A nanobody against a YegP family protein

A glutamate on one strand of the target stood out in the starting model, held by a tyrosine, a leucine and an arginine of the binder. The target was a YegP family protein from a Flavobacteriales bacterium, and the binder was a 122-residue nanobody. Nothing was measured in a lab: every structure and every outcome here was a computational prediction.

Target sequence: MSTFELFRDTNNDLCFQLKTASGKVLLTSEGFESKAEAEEAIERAVSLAPEARSYERSRSEEGHGFTLQSYDGEIVATGELFATTGERDKAIEAVKDNAEEAEVVGYDR

Starting binder: QVQLVESGGGSVQPGESLRLSCQASGRWDEIYSMAWYRQAPGKQRELVARIRSSGSKVYGDSAWGRFTISRDNTRNTVYLQMTSLNVEDTAVYYCNGEERPDENTGRPTRYWGRGTQVTVSS

Computed backbone of the complex, before any changes:
Amino acid sequence: MSTFELFRDTNNDLCFQLKTASGKVLLTSEGFESKAEAEEAIERAVSLAPEARSYERSRSEEGHGFTLQSYDGEIVATGELFATTGERDKAIEAVKDNAEEAEVVGYDR
Amino acid sequence: QVQLVESGGGSVQPGESLRLSCQASGRWDEIYSMAWYRQAPGKQRELVARIRSSGSKVYGDSAWGRFTISRDNTRNTVYLQMTSLNVEDTAVYYCNGEERPDENTGRPTRYWGRGTQVTVSS
């Protein structure tokens, strides 16, 4: 079962990650002040994930990456960095395949 | 308000170089991200390069290794140095600026220039 996992980062900001059933991280959000904000961002990610135009691909010295963005350009979440464009593009397909059915978990610890 | 004005577009042959400039007027210190996007006829607008106020840079897949983004904060200007141009680089190139997200809405204000045409043809 894929999940949107809520967790607090080292700055105590609430974040989400989309993970596959095996625990592979597909997306990581920025920090939010509240659970409500994080859950709204998850809903945006779910609505955007099927749309090819929601993904902006990029490259830097650290590797090949992508962001999931709203249509006005707001970054909703960021993908992992990969050594190849092929691996990056497979991760984009994994986001499309996993986001709709993912359960929201975590935070209540 | 910020206004963005692109310059430096034109016609060149394959293999040649071109330097685009984007000058911002207004609240330069509020702009944390500047970028170049391009749009060819019949295609969606795509990222060419982005530079953040930190100096970090990312590039679109087609620009990597050939194009360089840079900024000059004393002139409020962002540059795109394009080398090894080919016919697929023909497009209108747009400058984009982004302010930090508004703390009340969480959404950044974005500014777009009018664009500058780059044409690569033999």

Numbering runs sequentially along each chain, not by an antibody scheme. The glutamate was target E56, met by binder Y37, L47 and R50. Farther along that strand, binder Y59 paired backbone to backbone with target R59, and binder W64 lay against target R59, S60 and E61. CDR3 reached the target loop from D72 to E74. Each variant was built on and compared with the incumbent, the best design up to that point.

1. K57P, G106P and R107D were made together. Binder K57 had grazed target S60, G106 had no stable contact, and R107 had a salt bridge to target E74. The predicted verdict was an impaired binder, with no reliable placement on the target. Aspartate may have repelled E74, or the prolines may have distorted their loops.

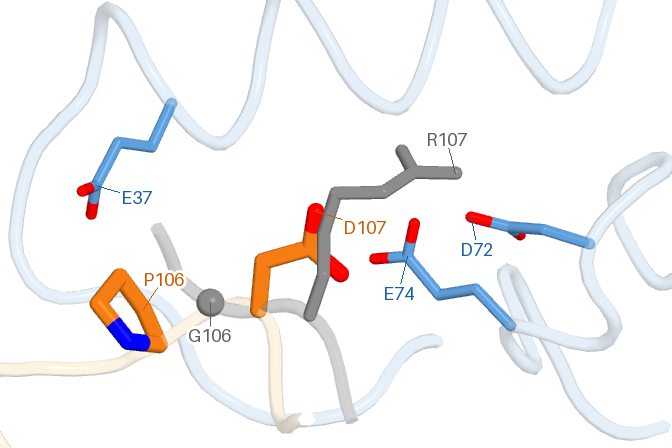
R107D and G106P near target E37, D72 and E74, with old side chains gray, new ones orange and target residues blue. Throughout, dashed lines are the polar contacts of just the one model drawn; the discussion ignores those that don't recur across predictions.

2. V58T, Y59G and R110H replaced a valine resting on target S58, the backbone partner of target R59, and an arginine hydrogen-bonded to the backbone of target D72 and G73. Basically, the edits pushed predicted binding downward. The model found no dependable pose, and no single edit could be blamed.

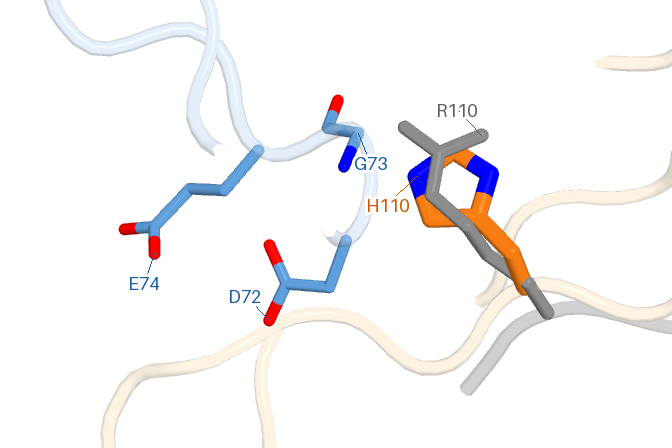
R110H beside target D72, G73 and E74.

3. P108T changed a CDR3 proline that had no consistent target contact. It was expected to leave affinity about intact, and it was not kept. Threonine found no partner either. Binder R110 lost its hydrogen bond to target D72, which suggested that this bond contributed little.

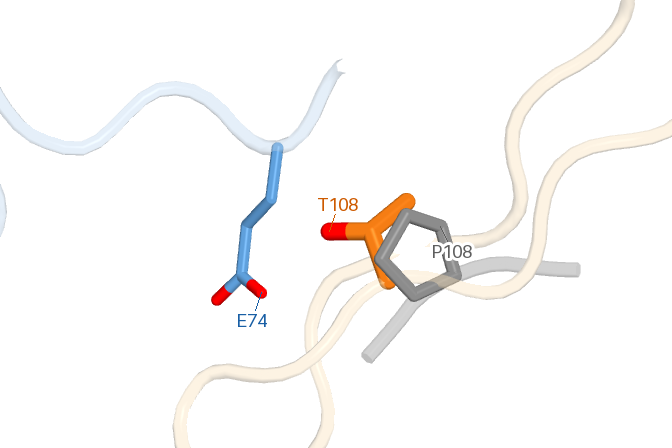
P108T near target E74.

4. V58S, N104R and G106S changed the valine against target S58 and two CDR3 residues without steady contacts. The computed verdict was an improved binder, which became the incumbent. The serine at 58 only brushed target S58, R59 and S60, and the other new residues had no stable partners. Binder D61 gained packing against target R59, as did binder R107 against target E74. The benefit may have been indirect and could not be assigned to one edit.

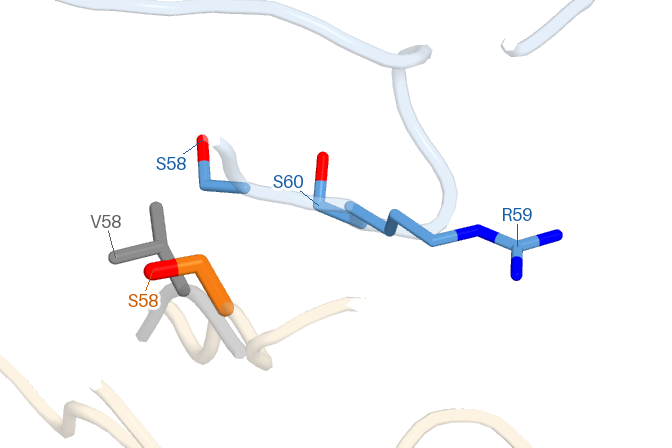
V58S alongside target S58, R59 and S60.

5. S58G, Y59L and R110T altered that lightly touching serine, the partner of target R59, and the arginine that lay on target G73 and bonded to its backbone. The edits drove modelled binding sharply downward. No credible pose remained, perhaps because CDR2 and CDR3 were disturbed at once.

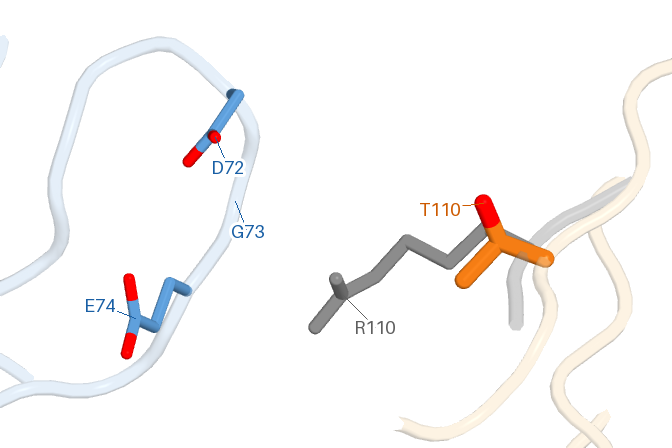
R110T near target D72, G73 and E74, with the variant laid onto the earlier design's pose.

6. Y59F, R107L and R110K changed the residues contacting target R59, E74 and G73, respectively. Together they were expected to lower affinity greatly, and the binder could not be placed with confidence. Although two edits were conservative, the missing tyrosine hydroxyl, the lost charge at 107 or the lysine could each have contributed.

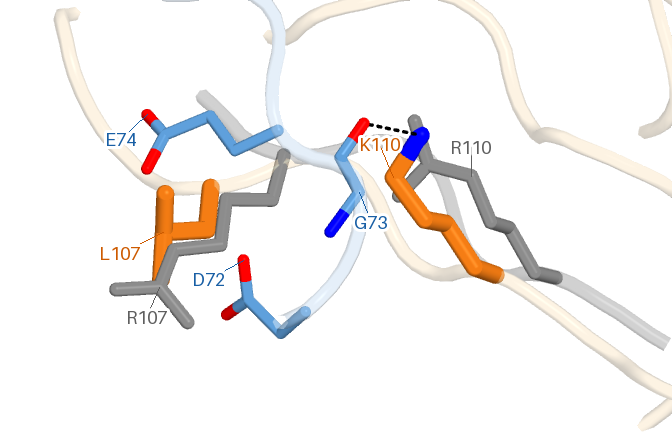
R110K and R107L with target D72, G73 and E74.

7. R50L, S58T and Y59D replaced the arginine salt-bridged to target E56 and the two residues running beside target S58 to S60. The predicted verdict was a severely impaired binder, without a trustworthy pose. Removing a positive charge and adding a negative one plausibly suited this acidic site poorly, though the effects were not separated.

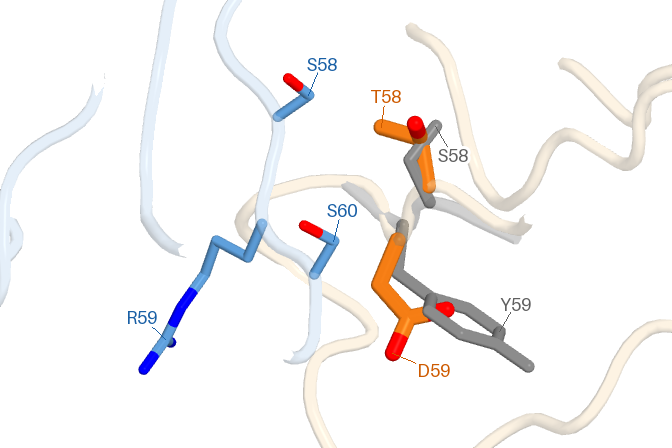
S58T and Y59D by target S58, R59 and S60, with the variant superimposed on the earlier design's pose.

8. S58T alone added a methyl group to the binder serine that skimmed target S58, R59 and S60. It pushed predicted binding downward. Threonine skimmed the same residues, while binder D61 lost its packing on target R59 and binder Y37 gained packing on target E56. A branched side chain may have fitted less well here, but the contacts gave no clear explanation.

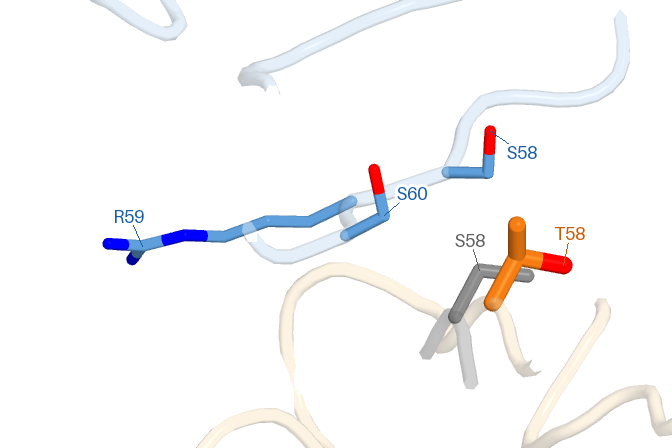
Binder edit S58T opposite target S58, R59 and S60.

9. Y59Q, R107H and R110T exchanged the partner of target R59 and the arginines holding target E74 and G73. The set was expected to weaken affinity substantially. No convincing complex emerged, so the loss could not be traced to a particular contact.

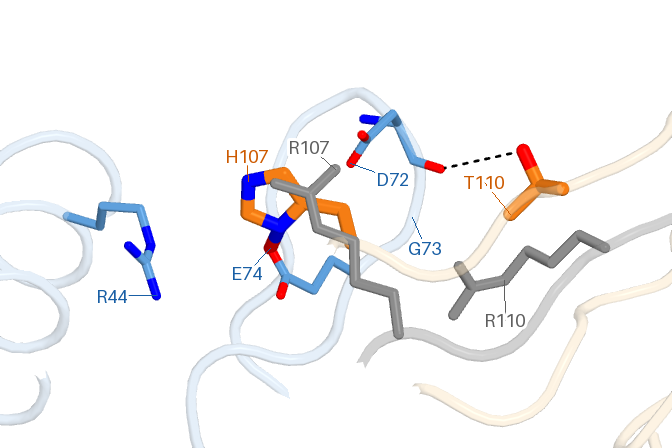
R107H and R110T with target R44, D72, G73 and E74.

10. Y59N changed only the tyrosine whose backbone bonded to target R59. The computed verdict was a much poorer binder, with no reliable pose. Asparagine could in principle make the same backbone bond, so the tyrosine side chain probably mattered indirectly, perhaps by holding that stretch of CDR2 in shape.

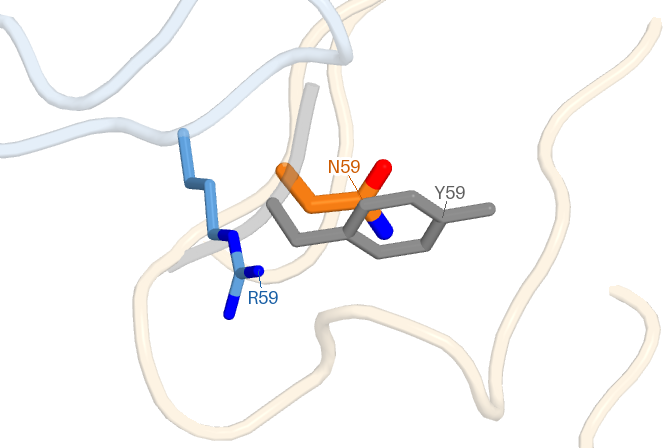
Y59N next to target R59.

11. R110V put a short hydrophobic side chain in place of the arginine that lay on target G73 and bonded to its backbone. Basically, it pushed predicted binding strongly upward, and the variant became the incumbent. Valine packed against target G73 and E74, and the pose shifted. Binder Y32, Y37 and R50 gained packing on target E30, E56 and I75, respectively. Binder D61 lost its contact with target R59 and its salt bridge to target R88, and binder R107 stopped packing on E74. The smaller residue probably let the nanobody settle into a better overall fit.

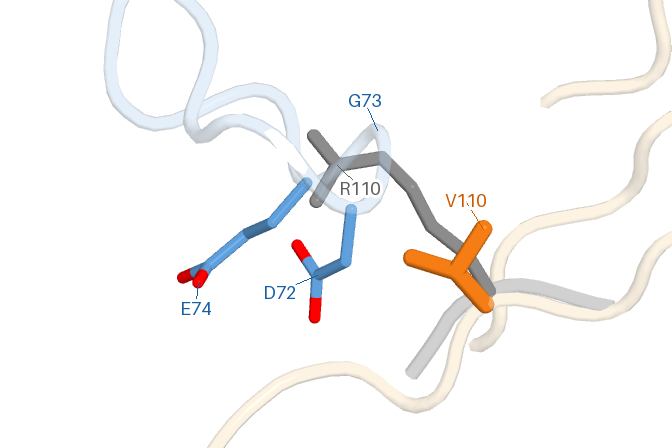
R110V by target D72, G73 and E74, with the earlier binder laid onto the variant's pose.

12. R50L, D102H and E103R came together. Binder R50 had bridged to target E56 and leaned on I75, while D102 had grazed target E33 and E103 had sat near its like charge. The edits were expected to lower affinity. Leucine scarcely reached I75, histidine still grazed E33, and the new arginine found no steady partner. Binder Y37 left E56 for target Q69, and bonds formed from binder L47 to E56 and from binder R107 to target D72. Losing the side-chain grip on E56 likely outweighed these gains, although R50L was never tested alone.

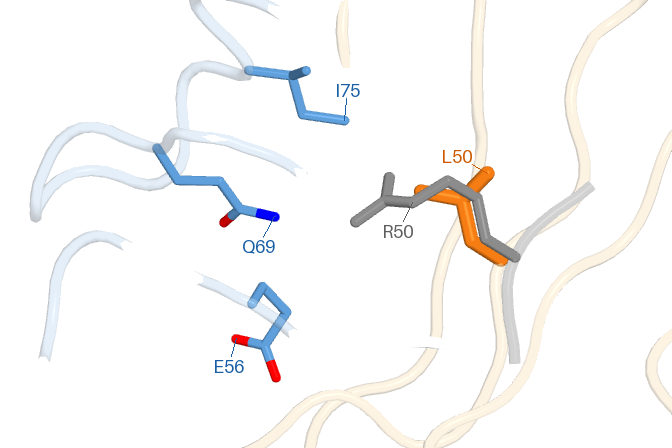
R50L among target E56, Q69 and I75.

13. S33N, Y59R and D102G replaced a serine lightly touching target I75, the tyrosine paired with target R59, and the aspartate near target E33. The predicted verdict was a heavily impaired binder that could not be confidently positioned. Given variant 10, losing the tyrosine was the likeliest cause.

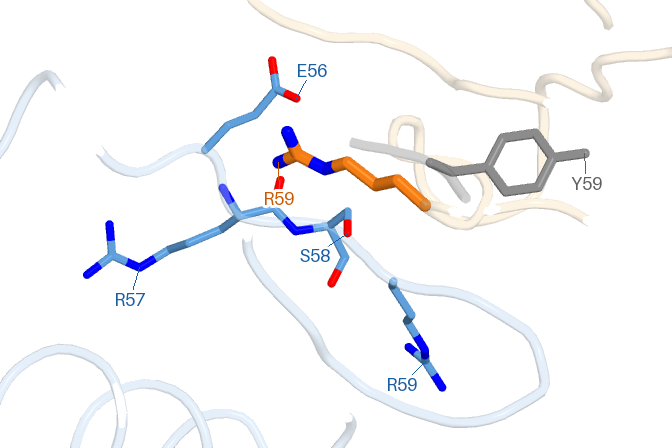
Y59R along target E56, R57, S58 and R59, with the variant overlaid on the earlier design's pose.

14. Y59Q by itself changed the backbone partner of target R59. It sent modelled binding steeply downward, leaving no dependable pose. Like asparagine, the longer amide apparently could not supply the support given by tyrosine.

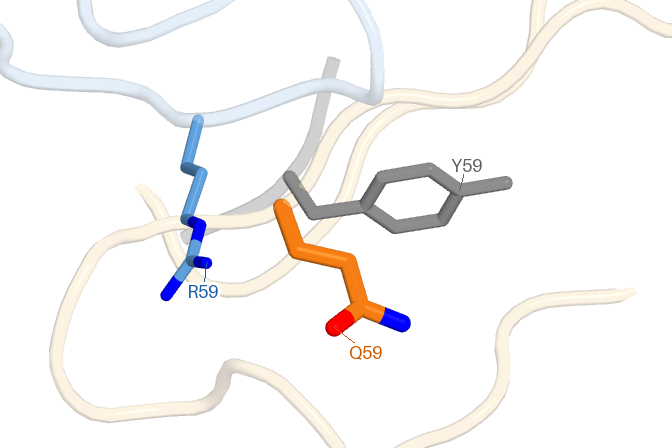
Y59Q next to target R59.

15. Y32G removed the CDR1 ring that rested on target E30. It was expected to lower affinity greatly. Glycine made no lasting contact and the pose moved. Binder R52 lost its hydrogen bond to target T78, and binder E98 lost its hold on target E74 and the I75 backbone. The ring seemed to brace a wider patch than it touched.

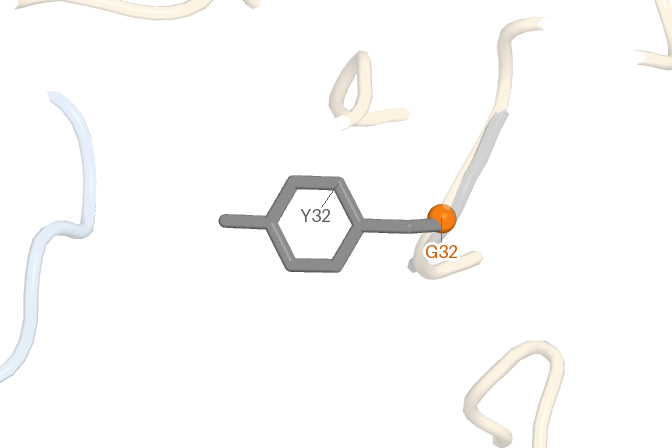
Y32G, with the earlier binder laid onto the variant's pose and no target residue close enough to draw.

16. S106Y enlarged a CDR3 serine that just reached target E37. The computed verdict was an impaired binder, even though tyrosine packed against target A36, E37 and E40. The added contacts did not explain the loss, although covering charged glutamates with a bulky ring may have carried a cost.

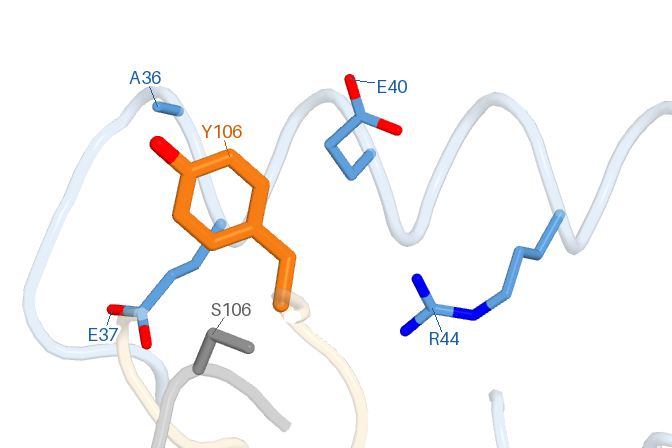
S106Y against target A36, E37, E40 and R44.

The best design overall was variant 11, which carried V58S, N104R, G106S and R110V. It had a confidently modelled interface and was predicted to bind far better than the start.

Final binder: QVQLVESGGGSVQPGESLRLSCQASGRWDEIYSMAWYRQAPGKQRELVARIRSSGSKSYGDSAWGRFTISRDNTRNTVYLQMTSLNVEDTAVYYCNGEERPDERTSRPTVYWGRGTQVTVSS

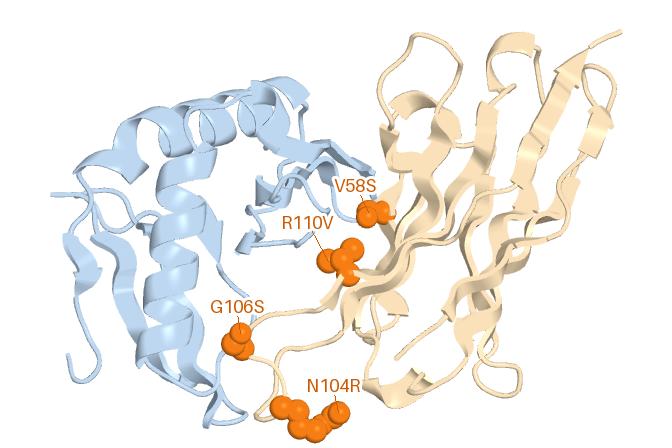
The whole final complex, with the target pale blue, the binder pale orange and side chains that differ from the start as orange spheres.

For this target, the predictions favored keeping binder Y37, L47 and a positive R50 around target E56, with tyrosine at binder 59 beside target R59. Binder W64 covered the adjoining surface but was never varied. They also favored a compact hydrophobic valine at binder 110 against target G73 and E74, and the ring of binder Y32 on target E30, where it appeared to support the contacts of binder R52 and E98. Small serines suited binder positions 58 and 106 better than threonine and tyrosine, respectively. The clearest things to avoid were stripping the side chain from binder 32 and replacing binder Y59, since every variant without that tyrosine was predicted to bind worse.